# Reading an Interface: A Minibinder against a DUF1847 Domain

The target was a DUF1847 domain-containing protein from Methanosarcinaceae, a family whose name marks it as a domain of unknown function. The binder was a minibinder of 76 residues. Every structure here was computed, and changes in binding were judged by a structure prediction model's interface score, never at the bench.

Target sequence: MQCALCRNKECLVGKNCSVLKSGLEYNGENLKSIQISAWLESDSAKRTKLEEIAIYSKRLGYRKIGIAFCIEHEREARLVYDILSRYFEVFSVCCKVCSLEKESLGIKKTESQGFEAACNPIGQALLLNNDGTDLNIMLGLKTGYDILFAKCSEAPAITLPLLELPYLGDSEIDFIE

Starting design: MDLVKVEVQAPRRMSQRELVREAERLARRLIREYPSARHVKVIVSSPDGSEVIFALADKEGGRWRILYYAFRGIPQ

Predicted structure:
Amino acid sequence: MQCALCRNKECLVGKNCSVLKSGLEYNGENLKSIQISAWLESDSAKRTKLEEIAIYSKRLGYRKIGIAFCIEHEREARLVYDILSRYFEVFSVCCKVCSLEKESLGIKKTESQGFEAACNPIGQALLLNNDGTDLNIMLGLKTGYDILFAKCSEAPAITLPLLELPYLGDSEIDFIE
Amino acid sequence: MDLVKVEVQAPRRMSQRELVREAERLARRLIREYPSARHVKVIVSSPDGSEVIFALADKEGGRWRILYYAFRGIPQ
Repeated sequence: MQCALCRNKECLVGKNCSVLKSGLEYNGENLKSIQISAWLESDSAKRTKLEEIAIYSKRLGYRKIGIAFCIEHEREARLVYDILSRYFEVFSVCCKVCSLEKESLGIKKTESQGFEAACNPIGQALLLNNDGTDLNIMLGLKTGYDILFAKCSEAPAITLPLLELPYLGDSEIDFIE
Repeated sequence: MDLVKVEVQAPRRMSQRELVREAERLARRLIREYPSARHVKVIVSSPDGSEVIFALADKEGGRWRILYYAFRGIPQ
């Protein structure tokens, strides 16, 4: 398939140029999912990505949400946890789970001495699978780690971009007791 | 007490900016009232629940930093 190069776009008017016939997998939950997705796309309310994930999940009857996050973004993970825990049972796993040593995976350390934990996206997925999550959110997983997580996740997995968090600003207090 | 968490409903309809100011006011009061706290979480909901403001305060190096986030409730 070369749709990126297509100049005709006859699929917009009912022509099927693909090898796929009838019998697409739009039944049960998949049918609900596409209908909810279409509703979110057409809805005039301006929503954040996190709000859309929450609405999608509630309307599908999901109860358990997982968060697989990069430890560099634990503050953002805590925010997402605090928000979603109002509506769901939330589980979270950092990228350094199981404390795998970089050298045991043949990964070069950044320092010459001492222990350095490797990122463990497979461990993140397996632990969230054990928790029985209905949907897993990837938060700040770098390229490749997100691919490995998604391959091993039994639940559907979605990336929540850090730039799409619903941040309004900050204030600072110089208060010393 | 390491963490102080308070959730309130605004007494009247308020703009998002007004809700943020209310959340900051409450967070500042809790920081003063609980000197041993290291974390303060304030949640302010609009009267109809259609908008929720999170004020998440953390103590770092003798200073407090408060981050503000919006979240609308999930429609029925």

In the model, the starting design met the target with two of its strands and one helix. Binder strand 4 (residues 63 to 72) ran beside the target segment from P166 to D174, and W64, I66, Y68 and A70 shared backbone hydrogen bonds with it. From helix 1, Q16, E24 and R28 reached L168, S171 and I173 of the same segment. Binder strand 3, with F54 and L56, lay over target helices that offered greasy L79 and I83 beside charged R75, D82 and R86. At the end of the chain, F71 and I74 settled among target residues L50, A54, I55, I83 and Y87. Charged pairs, such as binder E7 with target R86, ringed the contact.

## 1. F54→Y

F54 sat in strand 3 of the binder, its ring against I83 and R86 of the target. The mutation kept the ring and added a hydroxyl group. By the score, this candidate was superior to the starting design, so Y54 was carried forward. The new ring packed on L79 and I83. A plausible reason is that tyrosine keeps a greasy face for those two residues while its polar group tolerates the charged side chains nearby.

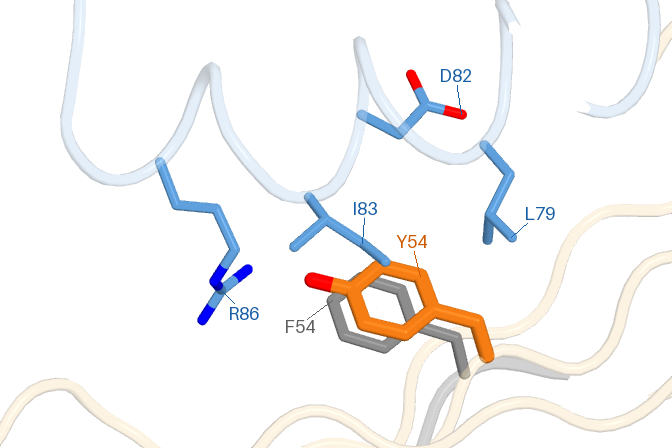
Binder mutation F54→Y, with the old side chain in gray, the new one in orange and target residues L79, D82, I83 and R86 in blue. Throughout, dashed lines are the polar contacts of just the one model drawn; the text counts only contacts that most of the models share.

## 2. E51→I / V52→W / L67→Q

Three mutations were made together. In strand 3, E51 had no steady target contact and V52 only grazed R86. In strand 4, L67 packed on the target's Y167. The candidate ranked higher than the parent sequence, and all three mutations were kept. W52 now packed on R86, and Q67 added a hydrogen bond to R75 while still touching Y167. Y54 also gained a hydrogen bond to R86, although binder E60 lost its salt bridge with R75. A polar side chain probably suits the charged R75 better than leucine did, but the trial cannot divide the credit among the three.

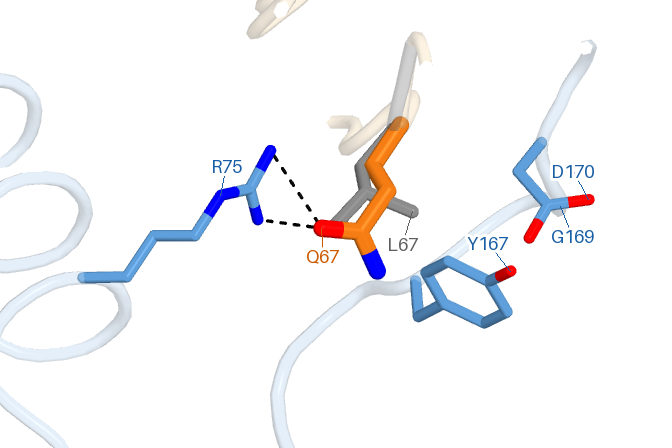
Binder mutation L67→Q beside target residues R75, Y167, G169 and D170.

## 3. R28→W / Y69→V / A70→W

R28, on helix 1, packed on I173. In strand 4, Y69 made a hydrogen bond to R75 and packed on L79, P166 and Y167, while small A70 packed on L168 and paired through its backbone with P166. This candidate ranked far lower, and the parent sequence stood. V69 kept the packing but lost the hydrogen bond. W70 touched more of the target than alanine had, reaching T48 and E51, so the number of contacts does not explain the drop. Crowding by a bulky side chain where a small one had fitted is one possibility, though the three effects cannot be separated.

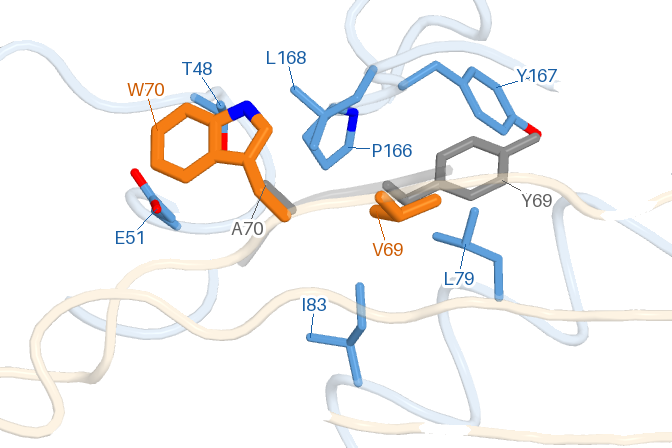
Binder mutations Y69→V and A70→W near target residues T48, E51, L79, I83, P166, Y167 and L168.

## 4. Y54→F

This single mutation took the hydroxyl group away from Y54, which in the parent sequence packed on L79, D82 and I83 and made a hydrogen bond to R86. The candidate was inferior by the score and was set aside. F54 kept all the packing and lost only the hydrogen bond at this position. Together with the first trial, this suggests that the polar group earns its place beside R86.

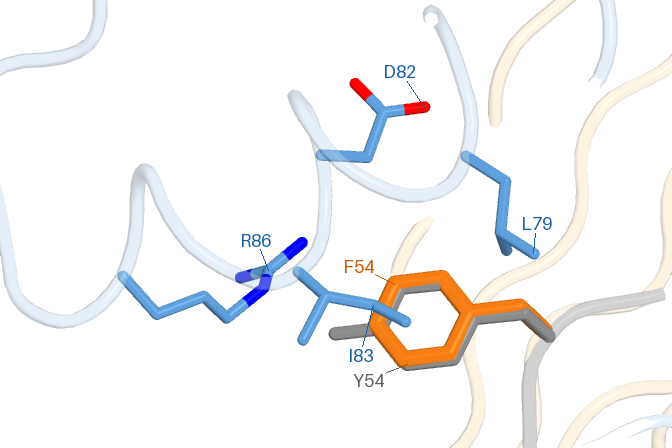
Binder mutation Y54→F with target residues L79, D82, I83 and R86.

## 5. D58→V

D58, in strand 3 of the binder, formed a salt bridge with the target's R75. Valine is similar in size but carries no charge. The candidate ranked lower than the parent sequence, which was retained. V58 still packed on R75, but the salt bridge was gone, and Q67 no longer packed on that arginine. The likely reason is simple: a positive side chain lost its negative partner.

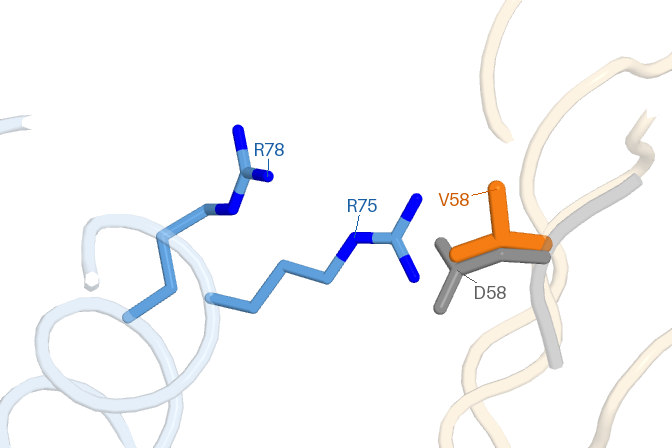
Binder mutation D58→V near target residues R75 and R78.

## 6. D58→L / R65→Q / R72→K

Each of these binder residues took part in a salt bridge: D58 with R75, R65 with D170, and R72 with the target's E51. R72 also made a hydrogen bond to the backbone of K46. By the score the candidate was inferior, and none of the mutations was kept. L58 packed on R75 without charge, and Q65 only brushed its neighbors. K72 held on to its hydrogen bonds but not to its salt bridge. Losing three charged pairs probably hurt, and the previous trial points to position 58 as one contributor, but the shares of the other two remain unknown.

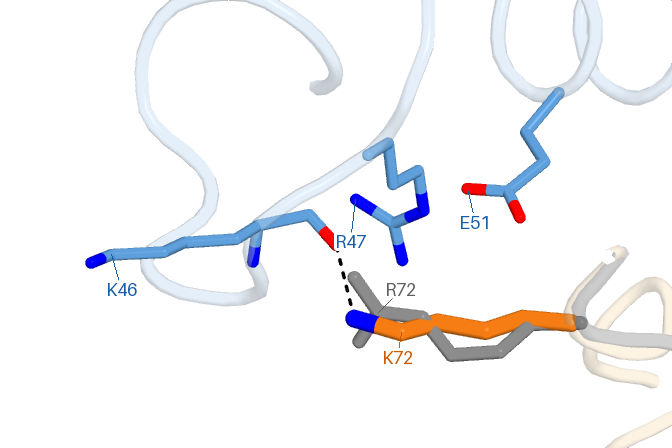
Binder mutation R72→K near target residues K46, R47 and E51.

## 7. F71→Y

F71, in strand 4, packed on L50, E51, I83 and Y87 of the target. The mutation added one hydroxyl group to its ring. The candidate ranked far lower than the parent sequence, and phenylalanine stayed. Y71 lost its contact with L50. Nearby, R72 lost its salt bridge with the target's E51, and I74 no longer packed on K58. The added polar group was probably a poor match for this largely greasy site, in contrast to position 54, where a charged arginine lay within reach.

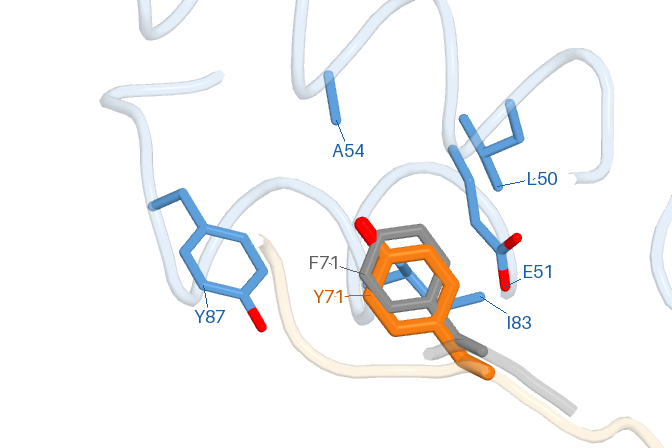
Binder mutation F71→Y among target residues L50, E51, A54, I83 and Y87.

## 8. K59→E

K59, at the end of strand 3, packed on F175, near the end of the target chain. The mutation reversed its charge. The score hardly moved, and the parent sequence was kept. E59 made no steady contact with the target, while the backbone of I74 gained a hydrogen bond to Y87. The contact with F175 therefore seems to have been worth little to the prediction.

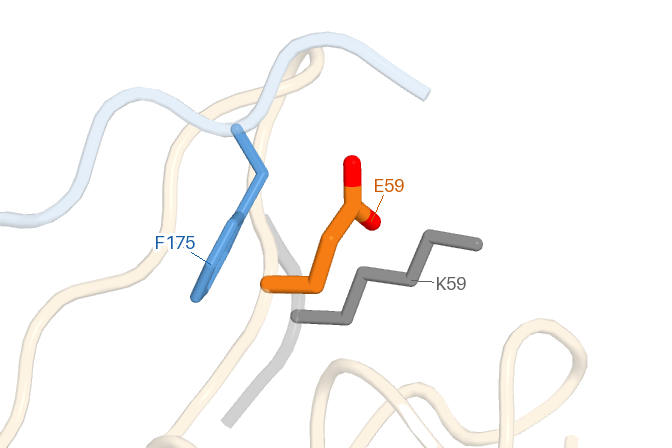
Binder mutation K59→E near target residue F175.

## 9. L56→V / I66→L / I74→F

All three mutations exchanged one greasy side chain for another. L56 packed on R75 and L79, and its backbone made a hydrogen bond to R75. I66 packed on I173 and paired through its backbone with S171. I74, in the closing loop, packed on A54, K58 and Y87. The candidate ranked far lower, and the parent sequence went on unchanged. V56 only skimmed R75, L66 kept its contacts, and F74 gained some, reaching I55 and F88. The shorter valine may have left L79 uncovered, but the trial does not show which mutation did the harm.

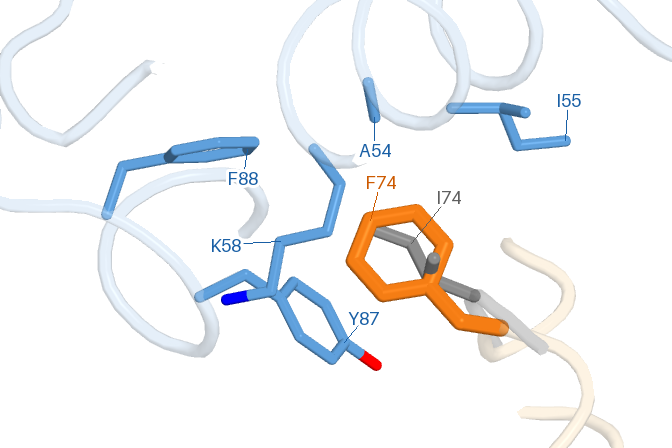
Binder mutation I74→F near target residues A54, I55, K58, Y87 and F88.

## 10. I66→N / Y69→I / P75→D

I66 packed on I173, Y69 combined a hydrogen bond to R75 with packing on L79, P166 and Y167, and P75 packed on I55. By the score this candidate was far inferior to the parent sequence, and it was dropped. N66 kept the backbone pairing and still touched I173. I69 stayed among its greasy neighbors and added I83, but lost the hydrogen bond to R75. D75 moved to Y87. A polar asparagine against I173 and the loss of tyrosine's polar group are both reasonable suspects, and neither is proven.

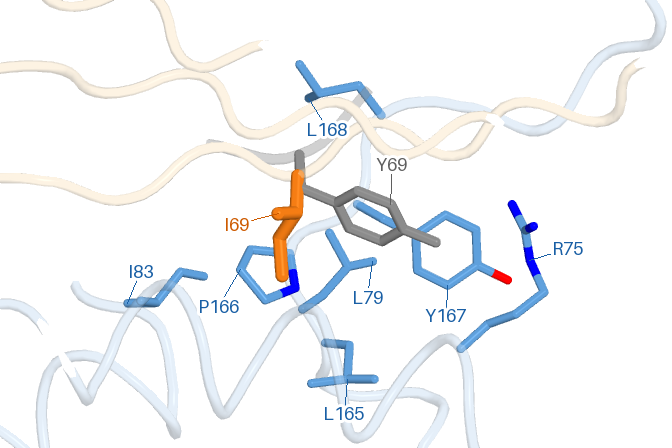
Binder mutation Y69→I near target residues R75, L79, I83, L165, P166, Y167 and L168.

## 11. Y54→H

Position 54 was tried again, this time with histidine, a smaller ring that is also polar. The parent's Y54 packed on L79, D82 and I83 and made a hydrogen bond to R86. This candidate scored about level with the parent sequence, and tyrosine was retained. H54 kept the packing but not the hydrogen bond. Elsewhere, K5 formed a salt bridge with D82, and Q76 made a hydrogen bond to the backbone of R86. A polar aromatic ring seems to be acceptable here, perhaps helped by those new contacts.

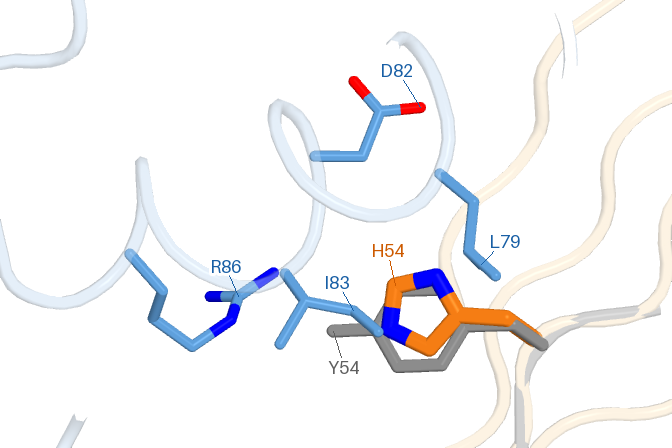
Binder mutation Y54→H with target residues L79, D82, I83 and R86.

## 12. I66→K

Here I66 was changed alone. It packed on I173, and its backbone paired with that of S171 in the middle of the strand contact. The candidate ranked far lower than the parent sequence, and isoleucine stayed. K66 packed on F175 instead, and the backbone pairing with S171 disappeared. The helix contacts of Q16, E24 and R28 were lost as well. A long, charged side chain was probably unsuited to a place facing greasy I173.

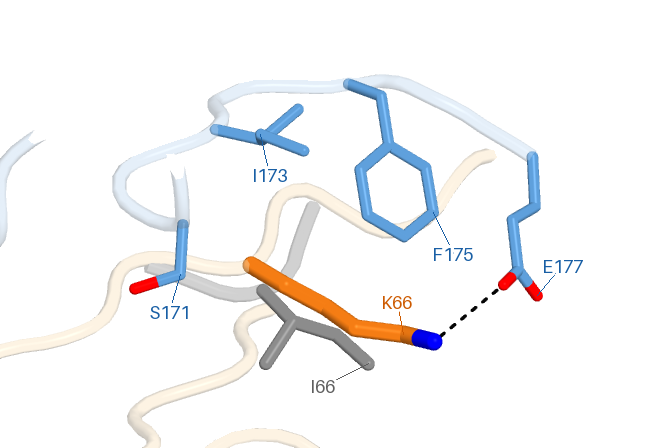
Binder mutation I66→K near target residues S171, I173, F175 and E177.

## 13. D58→E / A70→R / I74→L

D58 held its salt bridge with R75, A70 packed on L168 beside its backbone pairing with P166, and I74 packed on A54, K58 and Y87. The candidate ranked lower, and the parent sequence was kept. Yet E58 preserved the salt bridge, R70 preserved both of alanine's contacts, and L74 added I55 and a backbone hydrogen bond to Y87. The contacts do not account for the result. A large, charged arginine in place of small A70 is a possible cause, but not an isolated one.

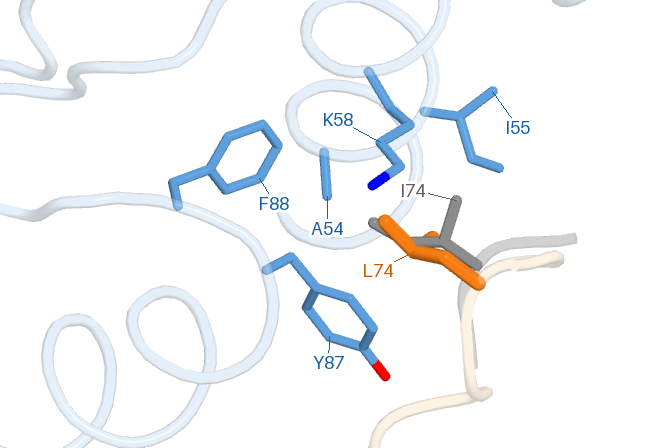
Binder mutation I74→L near target residues A54, I55, K58, Y87 and F88.

## 14. M14→L

M14 lay in a binder loop with no steady contact with the target. Leucine is likewise greasy and of similar size. The candidate was on a par with the parent sequence, which stayed in place. L14 touched nothing on the target either. Two distant contacts vanished, K59 with F175 and the salt bridge of R63 with E172, without a clear effect on the score. So mild a change, away from the interface, would be expected to matter little.

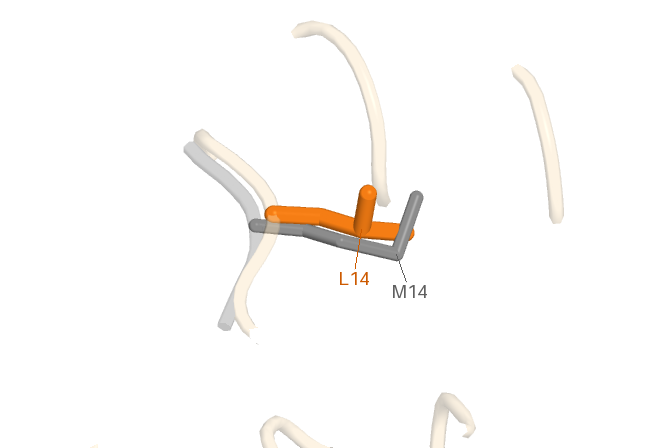
Binder mutation M14→L, with no target residue close enough to be drawn.

## 15. I31→F

I31, on helix 1 of the binder, only just reached I173. The mutation offered a larger, aromatic side chain. The score was essentially unchanged, and the parent sequence was retained. F31 made no more of I173 than isoleucine had, though E24 now packed on that residue and Q67 lost its packing on R75. The extra size apparently found nothing new to cover.

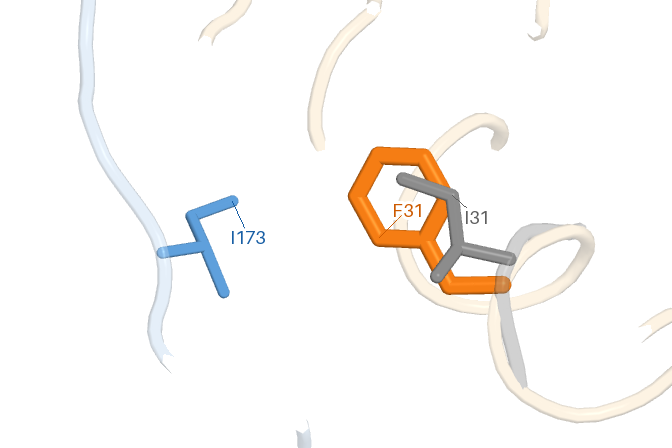
Binder mutation I31→F near target residue I173.

## 16. P75→K

P75, in the loop that ends the binder, packed on I55. The mutation replaced it with a long, positively charged side chain. This candidate was superior to the parent sequence by the score, and K75 was carried forward. K75 itself only grazed the target's K58. Nearby, the backbone of I74 gained a hydrogen bond to Y87, and Q76 gained one to the backbone of R86. These may have helped, but both also appeared with H54, which brought no gain, so the contacts explain the result only in part.

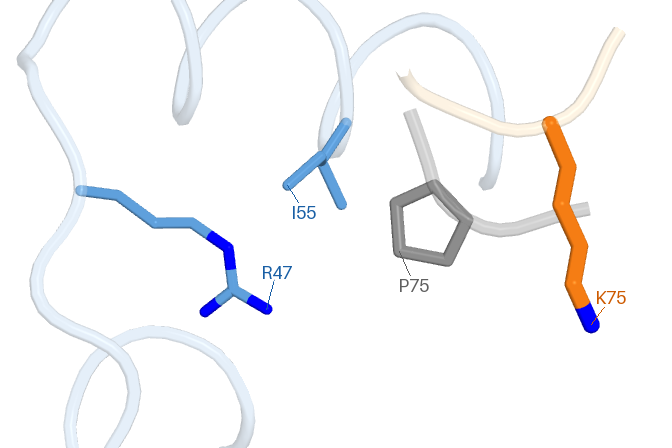
Binder mutation P75→K near target residues R47 and I55.

## The final design

The best design overall was the one carrying E51→I, V52→W, F54→Y, L67→Q and P75→K. It ranked far higher than the starting design, and its predicted interface was confident. Whether it binds in reality is unknown.

Final design: MDLVKVEVQAPRRMSQRELVREAERLARRLIREYPSARHVKVIVSSPDGSIWIYALADKEGGRWRIQYYAFRGIKQ

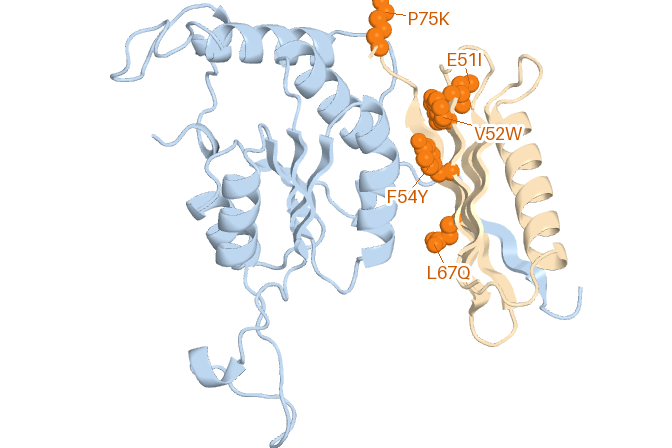
The whole final complex, with the target in pale blue, the binder in pale orange and the side chains that differ from the start as orange spheres.

## What this target wants from a binder

The predictions favor a greasy strand center, polar groups beside the target's arginines, and a purely greasy anchor near the end of the chain. At position 66, facing I173, they favor isoleucine: lysine alone ranked far lower, while leucine and asparagine appeared only in losing combinations. At position 71, among L50, I83 and Y87, they favor phenylalanine without a hydroxyl group.

Position 54 calls for a polar aromatic side chain, since tyrosine outranked phenylalanine twice and histidine matched it. Position 58 should keep a negative charge for R75. Aspartate is the safer choice, because glutamate was tried only within a losing trio. Q67 and Y69 also made hydrogen bonds to R75, but their separate worth was never isolated.

Less certain advice is to keep A70 small, to keep L56 and I74 as they are, and to preserve the salt bridges of R65 and R72, since changes there failed only in company. Positions 14, 31 and 59 appear tolerant of the changes tried. At position 75 lysine was favored, for reasons only partly visible. Above all, the predictions warn against placing charge against I173, adding polarity at position 71, or taking extra contacts as proof of a better design.